Interviewer: An isoleucine on a strand of the target sits amid the binder's hydrophobic side chains. The target is an alpha/beta fold hydrolase from a Chthoniobacterales bacterium: MGRKVLVEQYEPGDRGKHPALILLHGSAGVLFPGLDLRKRARSLAREGYAVFIPHYFDRTGHVMVRPSMVHENLSTWTGTVQDCVTYVSARPNVDAKRIGLTGHSLGGYLALATAARDQRVKVVIEASGAFENYGINGCRRLSFCTAPKTKRFRSRRLNKSKRP

The starting minibinder is: MKLKGFRIKVNGFIAASVLLKLDENGKPDPNAIIRLENEEEMEDIIIAVFKKNPYELLKNKEAIKKFAEELAKDYEEEGDEVEIEEYESEL

Backbone model:
């Protein structure tokens, strides 16, 4: 079992069973300013999801880690995420057949690693979690190969918001 | 694990992949994986994905292709070339 892990919960208010989503922070930790997991969790809860944020660094006592420190903890954190899947699947307001994970960077890796060994995870959305950079033997440096860093993806969606 | 499905390209760059996990025999395993390549803007895409009920991806390859086509619309801007192509990967 190891150290206890805080799990934040954001849920729809009704009594039905809901699909569940576990949001995984990256190596910068749960409070990284550029990624507001709590805002995302609230948005997804409004869409009808039971949303969970495990502070999986609690299991190892870390607040944040550098990429070079990730390899030695991956097994423990993957197990922690899988423990979270077990916890979530037992919630009375959760449809255990509809559990998903999402994360970026380290959180993306953990989502993929958990899904690879746990069929209770039905959907993964990951960003930069393709882990040639966290791989076995002679890890490559962390790389975020993405589409050009312009605002093109978002400008149309912002413009679609025709709100004053 | 083996993944098979489609990836979305915007102006030649990979924006996202919509993939079904395959078991050791090449048959669908009950995991669907959506890979996003741009983490800076991913919040809107994550919301858009979950509004599309991504659990339907587990039905078959045709559902994955349709999902990829609908998701590609969230990446389109004026002047963009958006392509969808078959893709396989191993993790």
């Amino acid at each position: 079992m190891g150290r206890k892990v805080l799990v934040e919960q954001y849920e729809p208010g009704d009594r039905g069973k809901h699909p569940a989503l576990i949001l995984l922070h990256g190596s910068a930790g749960v409070l990284f300013p550029g990624l507001d997991l709590r805002k995302r969790a609230r948005s997804l809860a409004r869409e009808g999801y039971a949303v969970f944020i495990p502070h999986y660094f609690d299991r190892t006592g870390h607040v944040m880690v550098r990429p070079s420190m990730v390899h030695e903890n991956l097994s423990t954190w993957t197990g922690t995420v899988q423990d979270c899947v077990t916890y979530v699947s037992a919630r009375p307001n959760v449809d255990a057949k509809r559990i998903g994970l999402t994360g970026h960077s380290l959180g993306g890796y953990l989502a993929l690693a958990t899904a690879a060994r746990d069929q209770r995870v039905k959907v993964v959305i990951e960003a930069s979690g393709a882990f040639e950079n966290y791989g076995i033997n002679g890890c490559r440096r962390l790389s975020f190969c993405t589409a050009p860093k312009t605002k093109r993806f978002r400008s149309r969606r912002l413009n679609k918001s025709k709100r004053p | 694990m083996k993944l098979k499905g489609f990836r979305i390209k915007v102006n030649g760059f990979i924006a996202a992949s919509v993939l079904l996990k395959l078991d050791e025999n090449g048959k669908p395993d009950p995991n669907a994986i959506i890979r996003l390549e741009n983490e800076e803007e991913m919040e809107d895409i994550i919301i858009a994905v979950f509004k599309k009920n991504p659990y339907e991806l587990l039905k078959n390859k045709e559902a994955i292709k349709k999902f990829a086509e609908e998701l590609a619309k969230d990446y389109e801007e004026e002047g963009d070339e958006v392509e969808i192509e078959e893709y396989e990967s191993e993790l």

How do they meet?

Designer: That residue is target Ile125. The binder's fourth strand pairs with the strand carrying it, while binder Phe50 and Tyr55 reach from helices into the surrounding surface. These structures are computed rather than measured, as is each judgment of whether binding rises, falls or holds.

Interviewer: The first step combines I14V and N31Q. What is the verdict?

Designer: Beneficial, by prediction, so this becomes the current lead. On the binder's fourth strand, Asn31 hydrogen-bonds to the backbone of target Val121. The longer glutamine also reaches the backbones of target Ala115 and Asp118 and rests against Gln119. Binder position 14 makes no steady contact either way, so glutamine is the likelier contributor, though the substitutions come together.

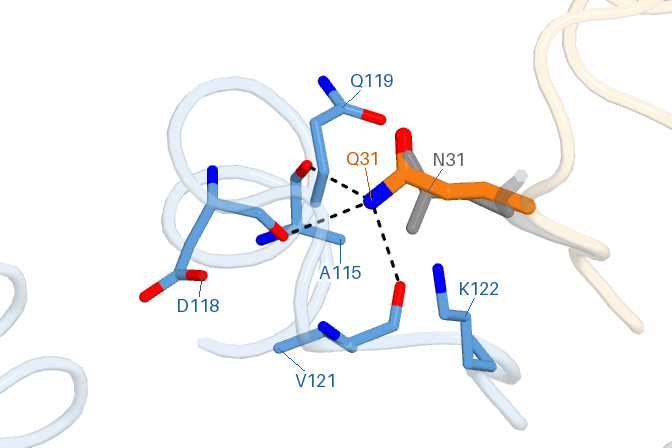
N31Q, with the old side chain gray, the new one orange, and target Ala115, Asp118, Gln119 and Val121 blue. The close-ups each come from a single predicted structure, whose polar contacts are dashed; the text follows the consensus of the predictions, so the two can differ.

Interviewer: Does E77T make the binder less effective?

Designer: No, it should be about equally effective, and the lead stays. Binder loop residue Glu77 lies against target Arg154, Arg156 and Arg157, bonding to the Arg156 backbone. Threonine only grazes Arg157, which suggests those contacts are dispensable.

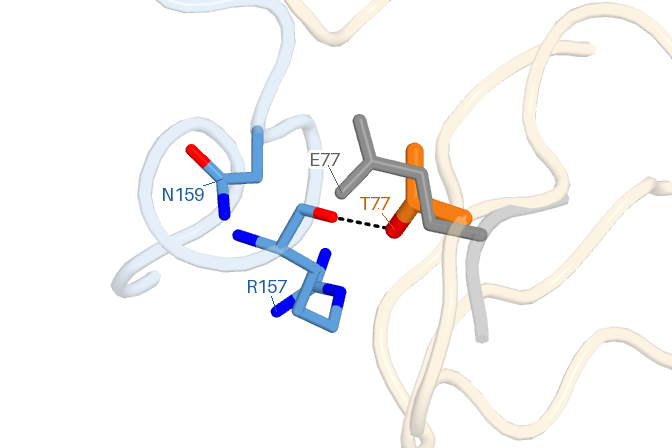
E77T near target Arg157 and Asn159, with the old binder laid onto the new pose.

Interviewer: Do L36R and K73D reduce the hold on the target?

Designer: Yes, the predicted hold is greatly reduced. On the binder's fourth strand, Arg36 keeps backbone pairing but trades leucine's contact with target Ile125 for Ala127. Putting a charge in that hydrophobic cluster is plausibly costly. However, Asp73, on the binder's third helix, newly brushes target Arg157 and may share the blame.

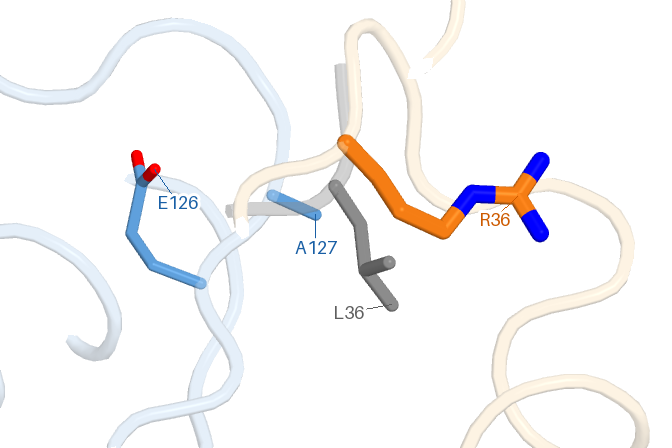
L36R beside target Glu126 and Ala127, with the old binder laid onto the new pose.

Interviewer: Would it bind better or worse after I34T and L91Y?

Designer: Worse, the prediction says. Binder position 34 still pairs with target Val124 and Glu126 and touches Ile125, while the binder's last residue, 91, still meets target Leu112. Smaller, polar threonine may cover Ile125 less well, but the contacts don't settle which substitution matters.

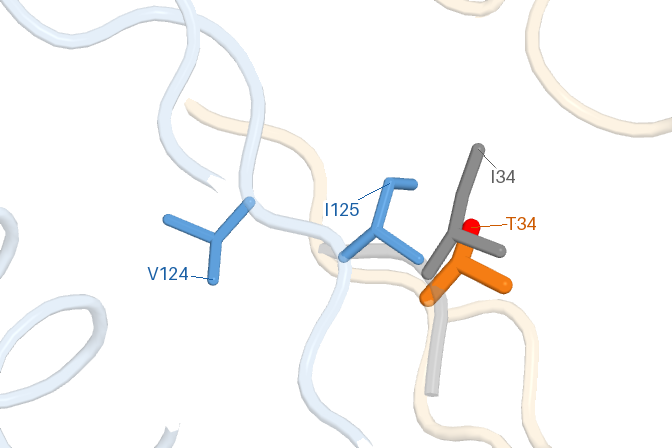
I34T beside target Val124 and Ile125.

Interviewer: Does I33V compromise recognition of the target?

Designer: No, modelled recognition is essentially unaffected, and the lead is unchanged. The shorter side chain on the fourth strand keeps target Leu112 but gives up Val124, so a little trimming seems tolerable here.

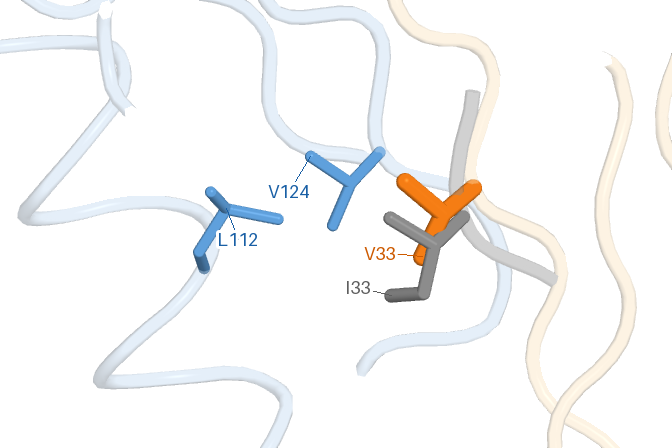
I33V with target Leu112 and Val124.

Interviewer: And the verdict on I34F?

Designer: Detrimental, as computed. Phenylalanine keeps the strand pairing and target Ile125, and even adds Val123. Yet the binder shifts, and its Tyr55 loses a hydrogen bond to the backbone of target Arg98. The ring may be too bulky for a place that suits isoleucine's size and greasiness.

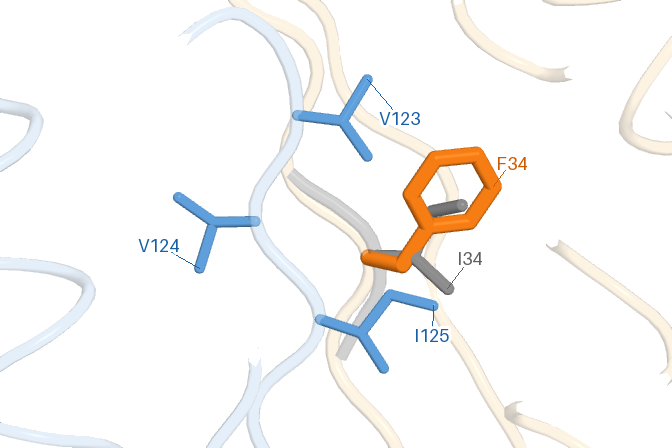
I34F against target Val123, Val124 and Ile125.

Interviewer: Is the binder less effective with N38V?

Designer: No, it is predicted to do about as well, so the lead stands. The loop asparagine has no steady contact, and valine only skims target Ala127, Ser128 and Thr150. Gains and losses elsewhere appear to balance.

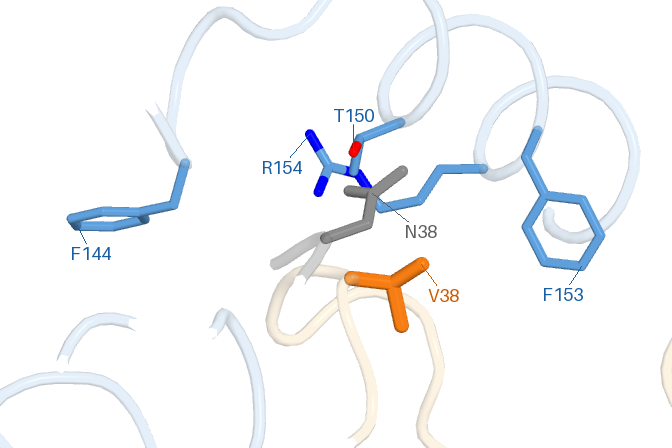
N38V near target Phe144, Thr150, Phe153 and Arg154.

Interviewer: Do D29S and A32V loosen the hold?

Designer: No, the computed hold becomes firmer, and both join the current lead. Binder loop position 29 grazes target Gln119 before and after, and position 32 keeps its backbone bonds to target Lys122 and Val124. Valine favors strands more than alanine does and might steady the pairing. The binder's first helix also gains contacts, but neither substitution can be credited alone.

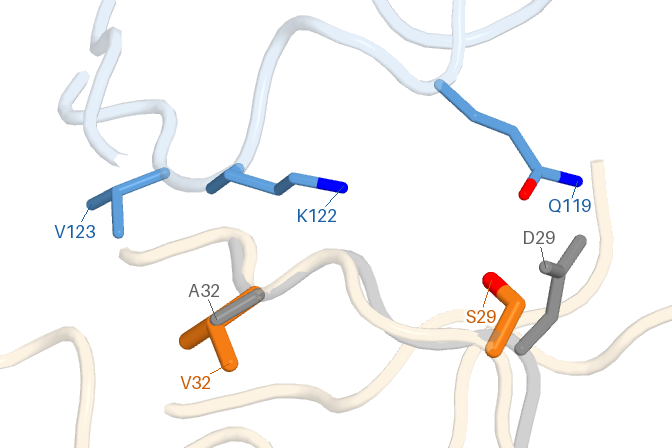
A32V and D29S beside target Gln119, Lys122 and Val123.

Interviewer: Better or worse after E39L and D74N?

Designer: Binding is expected to be worse. Binder loop residue Glu39 hydrogen-bonds to target His104, whereas leucine can only lean against it. On the third helix, binder position 74 also slackens its contact with target Leu158. Either loss could matter.

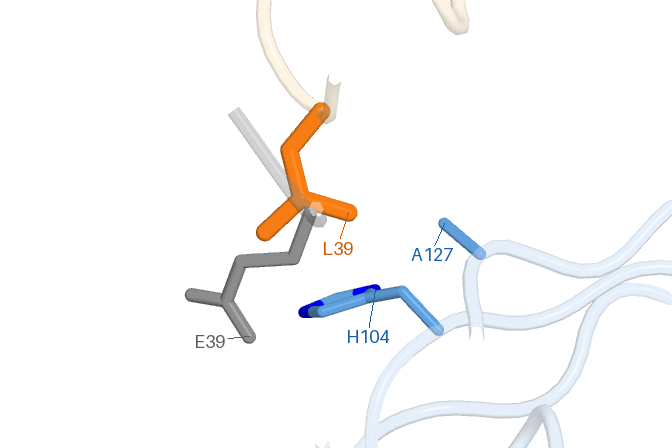
E39L with target His104 and Ala127.

Interviewer: Does recognition suffer with P30G?

Designer: No, predicted recognition is much the same, and the lead keeps proline. This loop residue only brushes target Gln119, Val121 and Lys122, and glycine still brushes Lys122, so there seems little to lose.

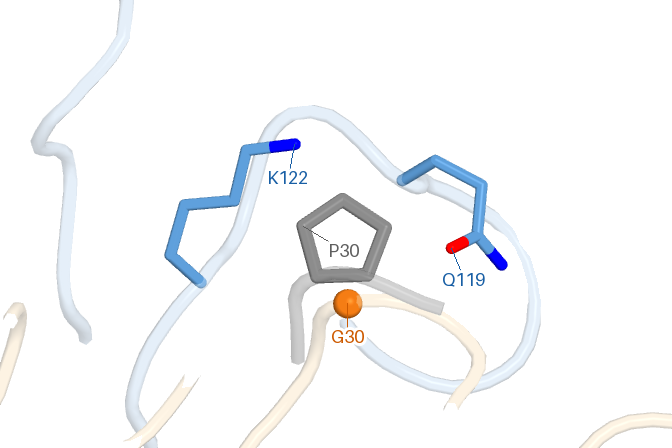
P30G near target Gln119 and Lys122.

Interviewer: What is the verdict on K21E with M42P?

Designer: Severely detrimental in the prediction, which no longer places the binder reliably. In the lead, third-strand Lys21 bonds to the backbone of target Ala116, and first-helix Met42 touches target Gly103, His104, Glu126 and Ala127. Glutamate cannot donate lysine's hydrogen bond, and proline may distort the helix, but both explanations are inferences.

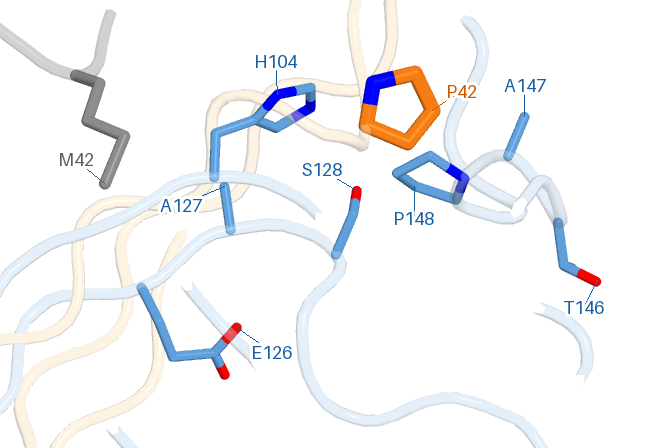
M42P laid onto the earlier design's pose, near target His104, Glu126, Ala127 and Ser128.

Interviewer: Do Y55D and D74W render the binder less effective?

Designer: Yes, less effective, as modelled. Tyr55, on the binder's second helix, nestles among target Pro19, Arg98, Lys122 and Val123, while aspartate scarcely reaches Lys97. Binder Phe50 also loses target Ile125. Removing the broad ring probably hurts, though binder position 74 switches from target Leu158 to Arg163 in the same step.

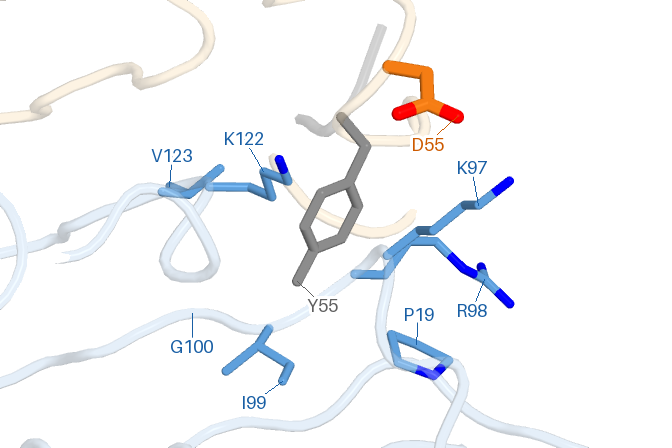
Y55D among target Pro19, Lys97, Arg98, Lys122 and Val123.

Interviewer: Is the hold reduced by Q31H and D80N?

Designer: Yes, the predicted hold drops sharply. Binder His31 keeps the bond to target Val121 but loses Ala115, Asp118 and Gln119. Like the original asparagine, it seems to lack glutamine's flexible reach. Binder loop position 80 has no steady contact in either form, though an indirect effect remains possible.

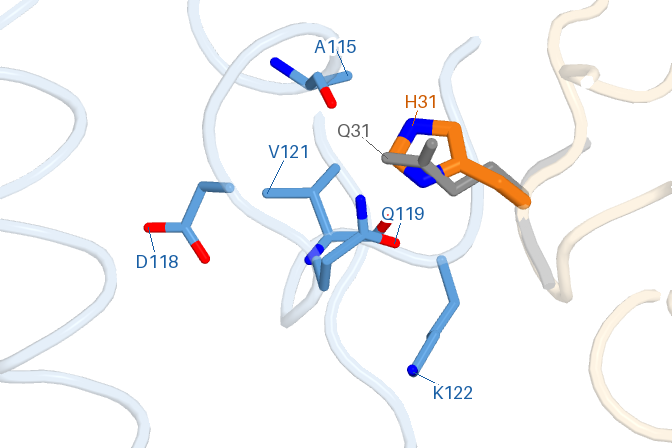
Q31H with target Ala115, Asp118, Gln119 and Val121.

Interviewer: Would binding be better or worse after K21R?

Designer: Better, by prediction, and this becomes the current lead. Lysine bonds to the backbone of target Ala116. Arginine keeps that bond, lies against the residue and also bonds to the backbone of target Ala115. Its broad guanidinium group probably suits neighboring carbonyls.

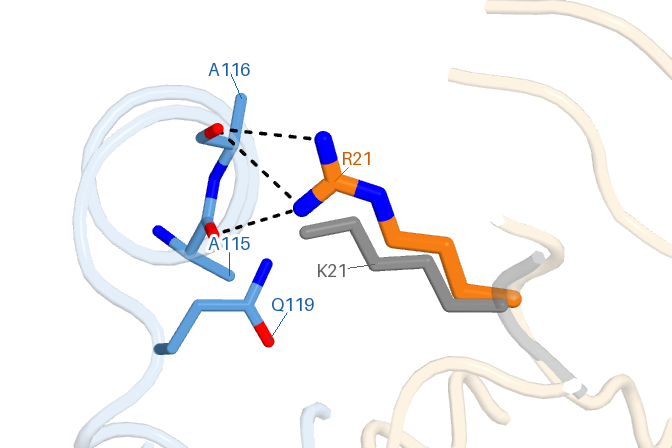
K21R beside target Ala115, Ala116 and Gln119.

Interviewer: Do E39P and I45M compromise recognition?

Designer: Yes, computed recognition is compromised. In this lead, binder Glu39 hydrogen-bonds to target His104 and Ser128 and touches Ala127. Proline, like leucine earlier, merely rests on His104, so the missing bonds are a plausible cause. Binder position 45, in the first helix, makes no steady contact either way, but its effect isn't isolated.

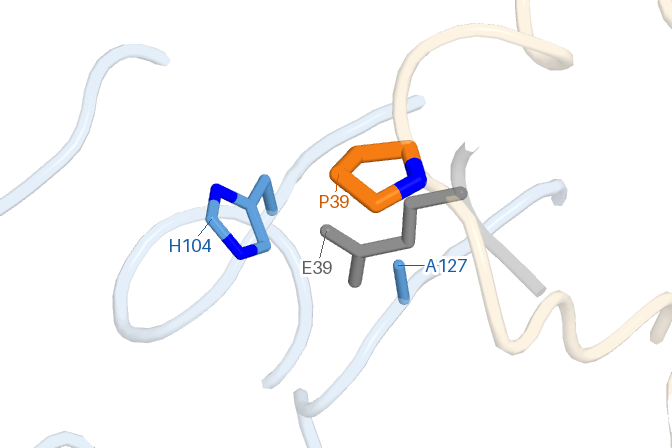
E39P near target His104 and Ala127, with the old binder laid onto the new pose.

Interviewer: Which design comes out best overall?

Designer: The one carrying I14V, K21R, D29S, N31Q and A32V. It is predicted to bind far better than the start, with a confidently modelled interface. Its sequence is: MKLKGFRIKVNGFVAASVLLRLDENGKPSPQVIIRLENEEEMEDIIIAVFKKNPYELLKNKEAIKKFAEELAKDYEEEGDEVEIEEYESEL

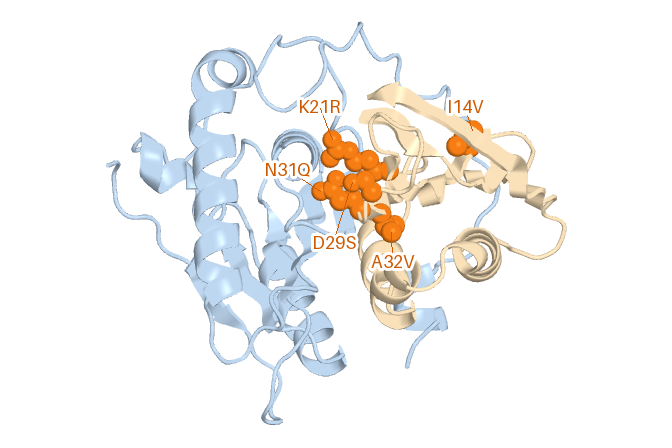
The final complex, with the target pale blue, the binder pale orange and the side chains that differ from the start as orange spheres.

Interviewer: What does this target want from a binder?

Designer: The predictions favor a strand that pairs with target Lys122, Val124 and Glu126 through binder positions 32, 34 and 36. Aliphatic side chains at 34 and 36 cover target Ile125, and the binder's aromatic Phe50 and Tyr55 spread over the adjoining surface.

Around that core, they favor long polar side chains. Binder Gln31 and Arg21 donate hydrogen bonds to the target backbone between Ala115 and Val121, and binder Glu39 engages target His104 and Ser128. Binder positions 30, 33, 38 and 77 tolerate the substitutions tried.

They disfavor phenylalanine at binder position 34. With less certainty, because the substitutions come in pairs, they also argue against polarity at 34, charge at 36 or 55, histidine at 31, glutamate at 21, proline at 42, and side chains at 39 that cannot hydrogen-bond.